# Fitting a minibinder to a carboxypeptidase regulatory-like domain

How can a small helical protein hold a surface that mixes exposed strands, glycine-rich loops and charges of both signs? Nonpolar patches need covering, yet any polar group that loses its water needs a new partner. This is the problem posed by the target, a carboxypeptidase regulatory-like domain-containing protein from Planctomycetia.

Target sequence: MQKINPLLCTALILALASIGCDGGTTYEVVAATGIVLLDNKPIEGVSVTLVPQRGIKGRGGYATSASDGTFTLQSEPEVEGVVPGNYMVLFRKYAMPDGSSVPPGTSAADANLINQLPEIYSHPEKSPIYATIPPTEPGGLSFELSSRPKPGRR

The starting binder has 67 residues in three helices: SEERRREAEELMREIEELIEQMQSQEARAYYYFIKRDFRKGEVSIKELKAALKYLKRMYREEQAQQQ

Predicted starting complex, target first:
Amino acid sequence: MQKINPLLCTALILALASIGCDGGTTYEVVAATGIVLLDNKPIEGVSVTLVPQRGIKGRGGYATSASDGTFTLQSEPEVEGVVPGNYMVLFRKYAMPDGSSVPPGTSAADANLINQLPEIYSHPEKSPIYATIPPTEPGGLSFELSSRPKPGRR
Amino acid sequence: SEERRREAEELMREIEELIEQMQSQEARAYYYFIKRDFRKGEVSIKELKAALKYLKRMYREEQAQQQ
């Protein structure tokens, strides 16, 4: 009777635990999904960023909207979900002047790229959009953006 | 152009130097996203200037709280 299987499993578990020790503080995240609309129509390729507000642990979250406007937030490249709390939400979508996708190596800082969203949505002091995680609505987050947002009030 | 690229890199350097002087987790999280998007070429000079202004305000608030 060969007796090597239990020892081999133990060694494998220890190796996995050792590899996983290179992270710092880990915060518990919750799943968060939503949809981005522009003028009541789903919009693809929007960079969505959740910036933590005062008192929130962790880094926040980000996503890119899919072809149907939906997105799934992740806090890290391989971690889906966001730490519960309140967030300022920023949106941007850069494109070539003809509306096509930005080629690799092209920079909005250097080239004539067009942000297809009003600048207020990517401005950290002017953004009108905030979100609470977990979402209070059963369907998830819904960001209804306008191509002509109203400026600050009189 | 090379001049605008240099300006953007200088703005990012200013942002990084400011973040090194801050304890704010909110500022560090925002900086992470700006840096990530800048490396992808998805941040304009106008947005870098707005980011720096925002972070300078957060820095002033942090200093006032420490007094």

Nothing here is measured in a laboratory: the structures are computed, and each effect is judged by how a prediction model rates the interface. Every mutation is made in the binder, on the best design so far, and compared with that design. Target residues are always marked as such.

## Helix 2 and the following loop

Q: What does Q25N do near the start of helix 2?

A: The design ranks higher. Glutamine rests against target K57, whereas asparagine hydrogen-bonds to the backbone of target I56 and G58. The shorter side chain probably holds its amide at a better distance from this loop. Q25N is carried forward.

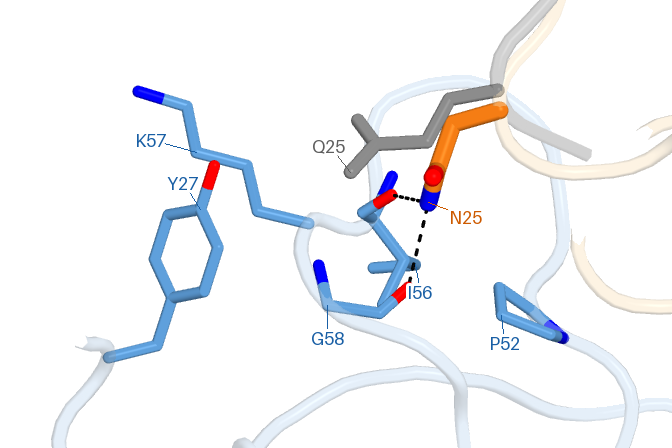
Q25N beside target I56, K57 and G58, with the old side chain gray, the new one orange and target residues blue. In every panel, a dashed line is a polar contact in that particular model; the text goes by what most predictions agree on, which may be fewer bonds.

Q: What follows from E42M, in the loop between helices 2 and 3?

A: The modelled interface deteriorates. The backbone of E42 hydrogen-bonds to target R92, while methionine only grazes target R92 and Y94. Since methionine has the same backbone, the lost bond suggests that the loop settles differently.

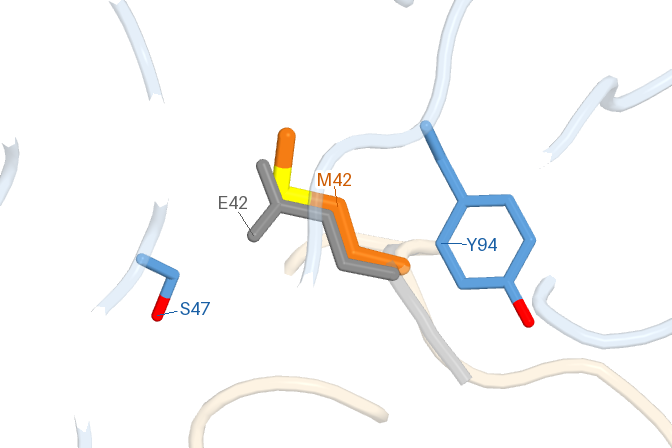
E42M with target S47 and Y94.

Q: How does E42M fare together with R4K in helix 1?

A: This is a predicted loss. R4 bonds to the backbone of target A109 and lies against target D110, but lysine only brushes the alanine. M42 meets target V102 and again lacks the backbone bond. Binder S1, V43 and S44 also lose hydrogen bonds. E42M ranks lower alone, so the cost of R4K is unclear.

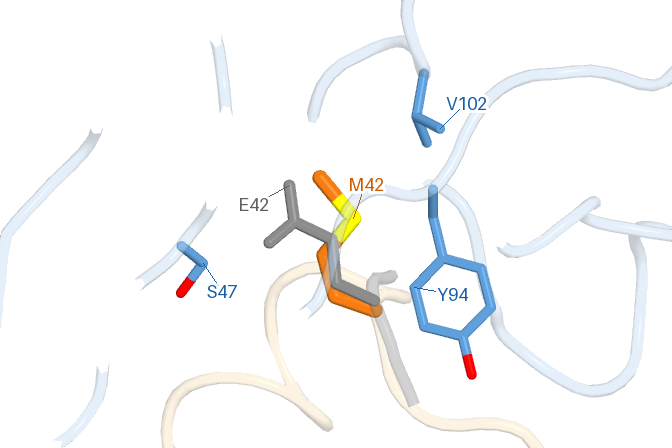
E42M with target S47, Y94 and V102.

## Helix 3 and the target's strands

Q: What is the effect of Y59H, late in helix 3?

A: The ranking is essentially unchanged, and the mutation is not kept. Neither ring makes steady contact with the target. A distant hydrogen bond from binder S44 to target Y94 disappears at no evident cost.

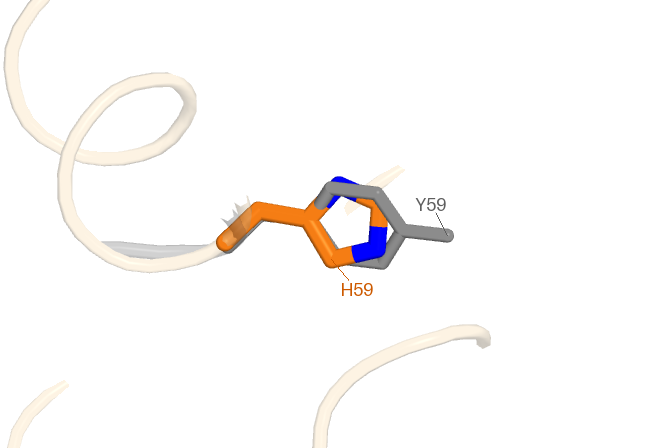
Y59H, with no target residue near enough to draw.

Q: What happens with D37H, toward the end of helix 2?

A: The design ranks far lower. Aspartate forms a salt bridge with target R92, and histidine trades it for a hydrogen bond to target S47. Nearby, binder F33 gains contact with target R92 and loses target R59. A mostly neutral imidazole seems to offer too little in return for the ion pair.

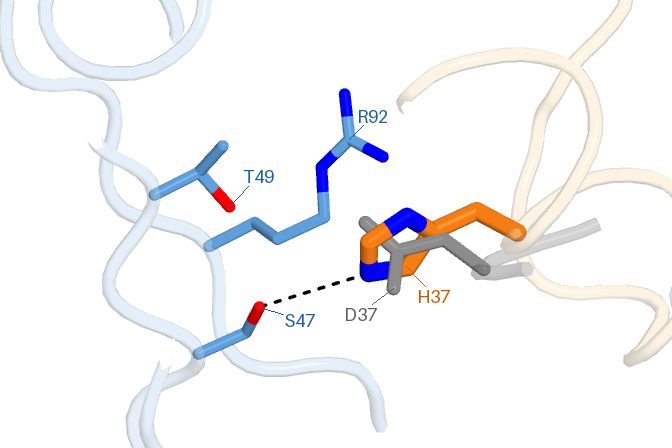
D37H among target S47, T49 and R92.

Q: How does the interface respond to R57V in helix 3?

A: It ranks about the same, and R57 stays. Valine gives up the salt bridge to target E125, but binder K53, one helical turn away, forms its own. The lysine probably compensates.

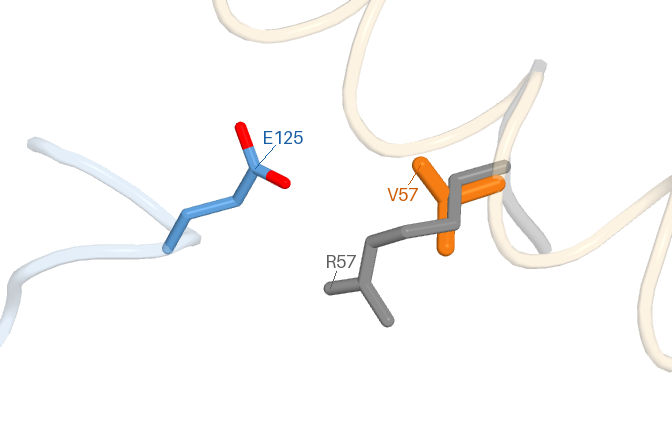
R57V next to target E125.

## The middle of helix 2 and its surroundings

Q: What comes of Y30W with Y32Q?

A: The predicted loss is large. Y30 sits on a nonpolar patch of target V51, L90 and P124, and Y32 lies against target R59. With both changed, the model cannot place the binder confidently. Tryptophan may be too bulky, or glutamine may cover the arginine poorly, but the two effects cannot be separated.

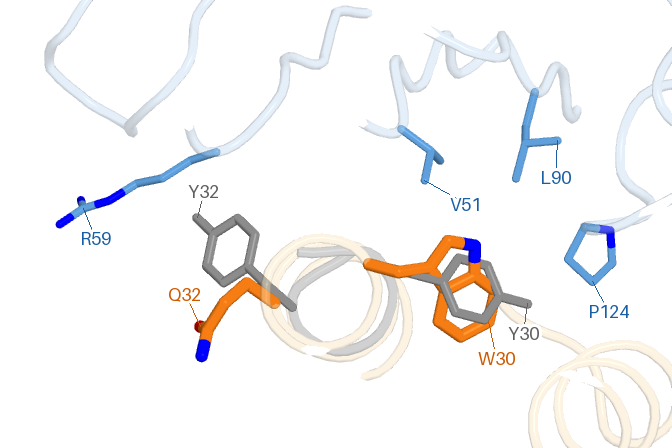
Y30W and Y32Q with target V51, R59, L90 and P124.

Q: And A29G with Y32R?

A: The pair is predicted to weaken binding. The methyl of A29 fits against target P52 and R59; glycine leaves only glancing contact and generally destabilizes helices. R32 gains a salt bridge to target E76 and a bond to the backbone of target S75, but brings positive charge close to target R59. Lost packing, repulsion or both may outweigh the new bonds.

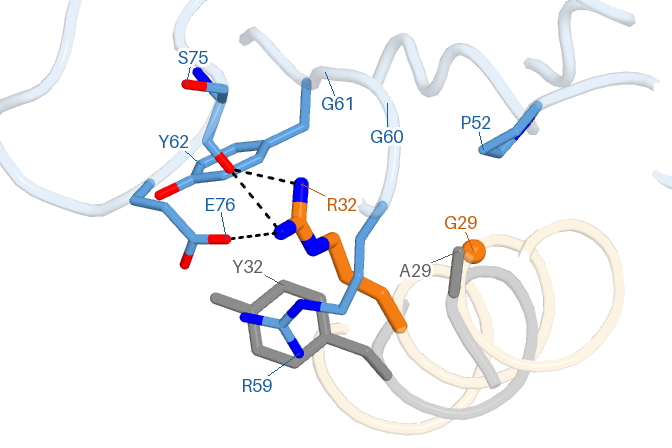
A29G and Y32R near target P52, R59, Y62, S75 and E76.

Q: Where does E26M leave the design?

A: It ranks much lower. Glutamate lies along target Q53 and R54 and hydrogen-bonds to the arginine's backbone. Methionine touches target P52 and Q53 without that bond, and binder S44 and I45 lose contact with target A108 and A109. This polar loop appears to suit a polar partner.

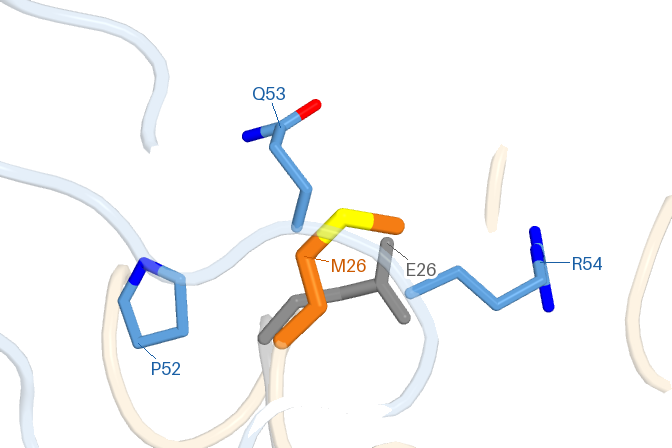
E26M beside target P52, Q53 and R54.

Q: What results from R5Y in helix 1 with D37E?

A: The design ranks lower. Tyrosine loses the salt bridge from R5 to target D110 and only skims target S107. E37 retains the bridge to target R92, while binder F33 exchanges target R59 and G61 for target L90 and R92. Either the missing charge or the longer acid could be responsible.

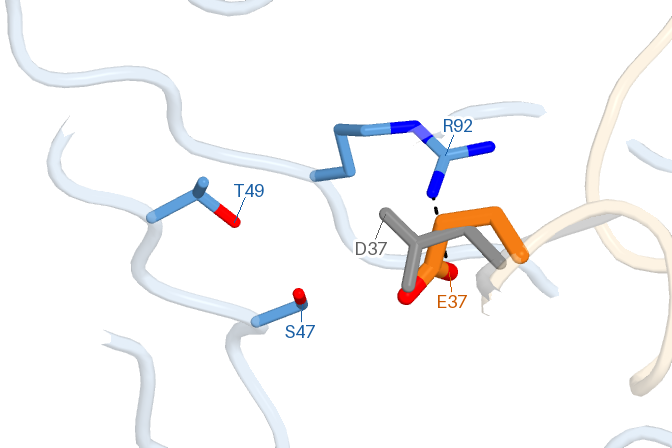
D37E among target S47, T49 and R92.

## Helices 2 and 3 together

Q: What do I34R in helix 2 and E47S in helix 3 do?

A: The modelled interface deteriorates sharply. E47 forms a salt bridge with target R92 and hydrogen bonds with target Y94 and S122, all lost with the short serine. I34 is only just in reach of target R92, and arginine there puts like charges together. Both changes plausibly disfavor the same spot, and the binder shifts its pose.

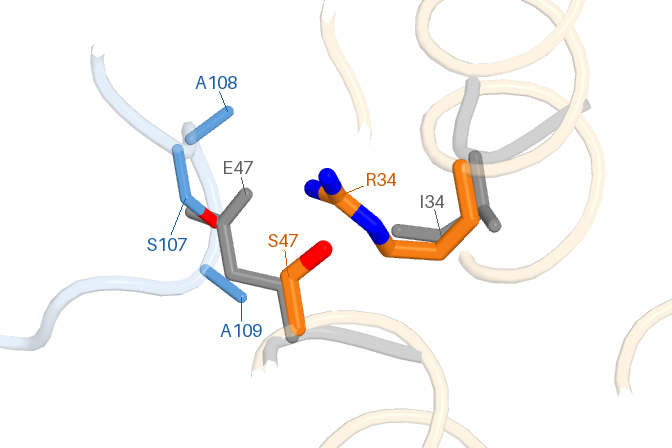
E47S and I34R with target S107, A108 and A109, the old binder laid onto the new pose.

Q: How do K46V and Y54I fare in helix 3?

A: They bring a large predicted loss. K46 pairs with target E119, and the Y54 ring covers target P124 and E125. The replacements offer neither a charge nor a flat ring, and both are beta-branched, which helices tend to disfavor. No reliable pose emerges, and neither mutation can be singled out.

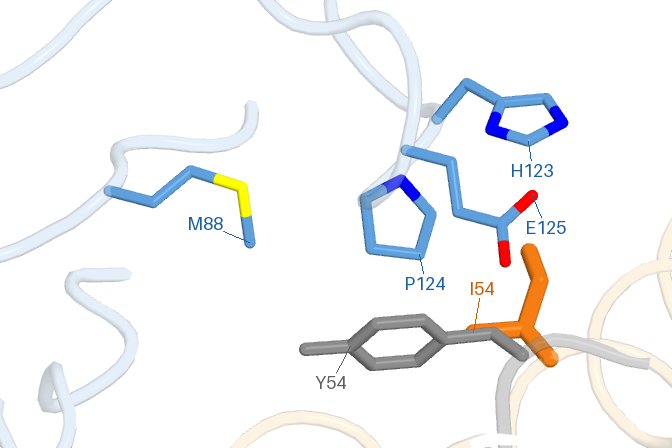
Y54I with target M88, H123, P124 and E125.

Q: What is the result of F33H with D37Y?

A: The modelled interface improves. F33 spreads across target T49 and the stretch from target R59 to Y62. Histidine still meets target T49 and Y62, and adds a hydrogen bond to the backbone of target R59. Y37 gives up the salt bridge but packs against target S47, T49 and R92, and hydrogen-bonds to the threonine. Its larger ring may supply the coverage that H37 lacks, though the credit belongs to the pair. Both are carried forward.

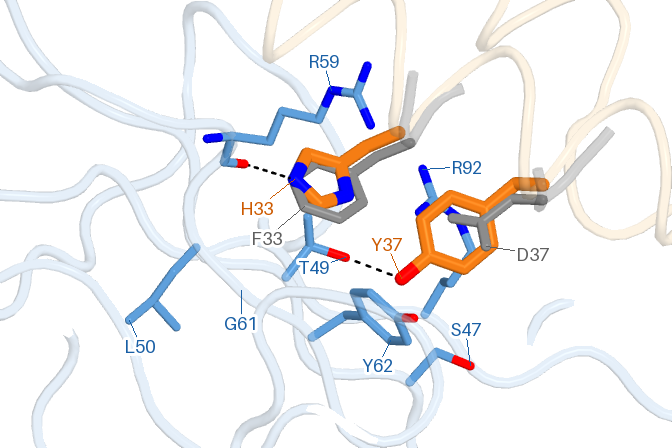
F33H and D37Y among target S47, T49, R59, Y62 and R92.

Q: What follows from Y30M with Y32T?

A: The design ranks lower. Methionine keeps target V51 but touches target L90 in place of P124, and threonine scarcely reaches target R59. Tyrosine's shape may suit both places, although neither is tested alone.

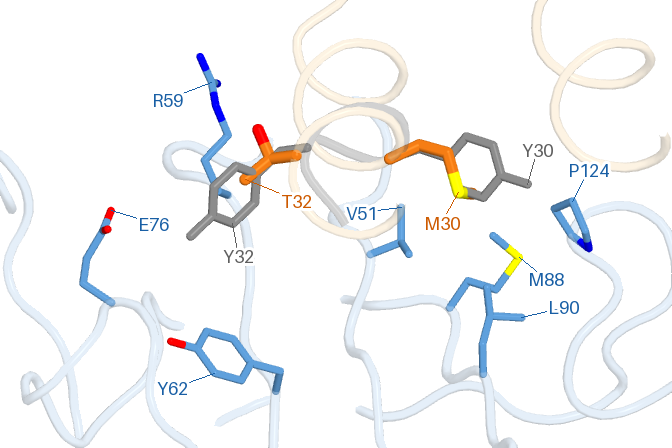
Y30M and Y32T with target V51, R59, L90 and P124.

Q: What about N25D with H33F?

A: This is predicted to weaken binding greatly. D25 loses steady contact with the target, and F33 regains broad packing but lacks histidine's backbone bond. Unlike asparagine, a charged aspartate cannot donate a hydrogen bond to a backbone carbonyl. That makes N25D a plausible cause, but phenylalanine may also fit poorly beside binder Y37.

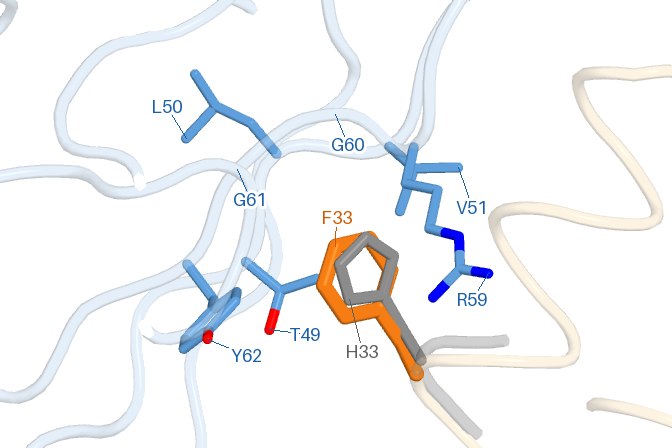
H33F with target T49, V51 and R59 through Y62.

Q: How do H33N and E47N compare with the best design so far?

A: They rank far lower. N33 keeps only target T49, losing the ring contact with target Y62 and the backbone bond. N47, shorter than glutamate and uncharged, only grazes target R92, Y94 and S122. Backbone bonds from binder E42 and S44 vanish too. Being polar seems insufficient without the reach, ring or charge, though the shares of the loss are unknown.

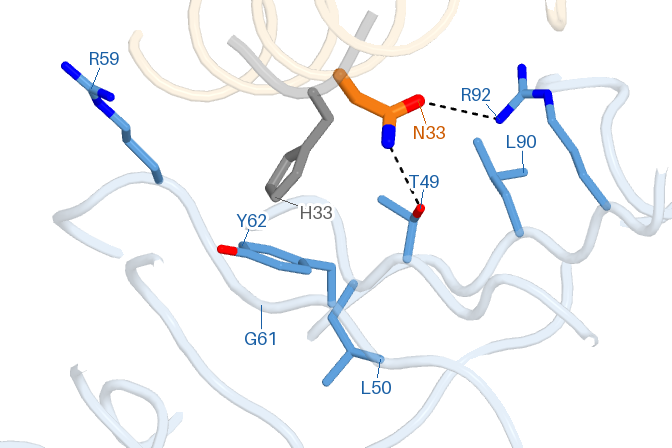
H33N with target T49, R59, Y62 and R92.

Q: What comes of I34F with Q65E, near the binder's C-terminus?

A: This is a predicted gain. Q65 only brushes target R54, whereas glutamate forms a salt bridge with it. F34 has no steady target contact, so any contribution from it is not explained by contacts. The new ion pair is the likelier cause, though it is not isolated. Both mutations are kept.

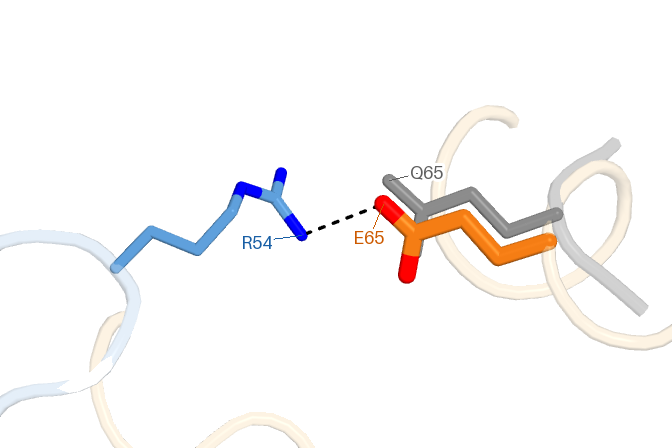
Q65E beside target R54.

## The whole interface

The best design overall carries Q25N, F33H, I34F, D37Y and Q65E. It ranks far higher than the start, and its predicted interface is confident.

Final sequence: SEERRREAEELMREIEELIEQMQSNEARAYYYHFKRYFRKGEVSIKELKAALKYLKRMYREEQAEQQ

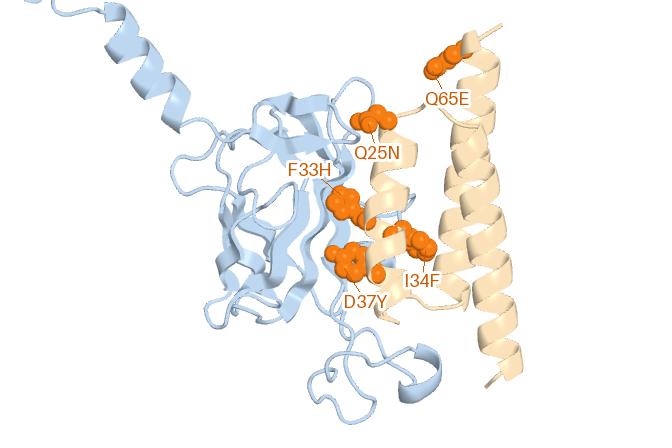
The final complex, with the target pale blue, the binder pale orange and side chains that differ from the start as orange spheres.

The predictions favor an interface carried by helices 2 and 3; the starting contacts of helix 1 do not persist. On helix 2, they favor polar partners for the target's loop backbone at binder N25 and E26, a small methyl at A29, and tyrosines at 30 and 32. Binder H33 and Y37 together cover the target's strands with rings that also hydrogen-bond.

Beyond that helix, they favor binder E42 and E47 around target R92, K46 opposite target E119, Y54 over target P124, and E65 opposite target R54. Binder position 59 appears tolerant, as does 57 when K53 is there to meet target E125.

They disfavor methionine at binder 26 or 42 and histidine at 37. With less certainty, since these changes come in pairs, they also disfavor aspartate at 25, shorter neutral residues at 47, and positive charge beside target R59 or R92.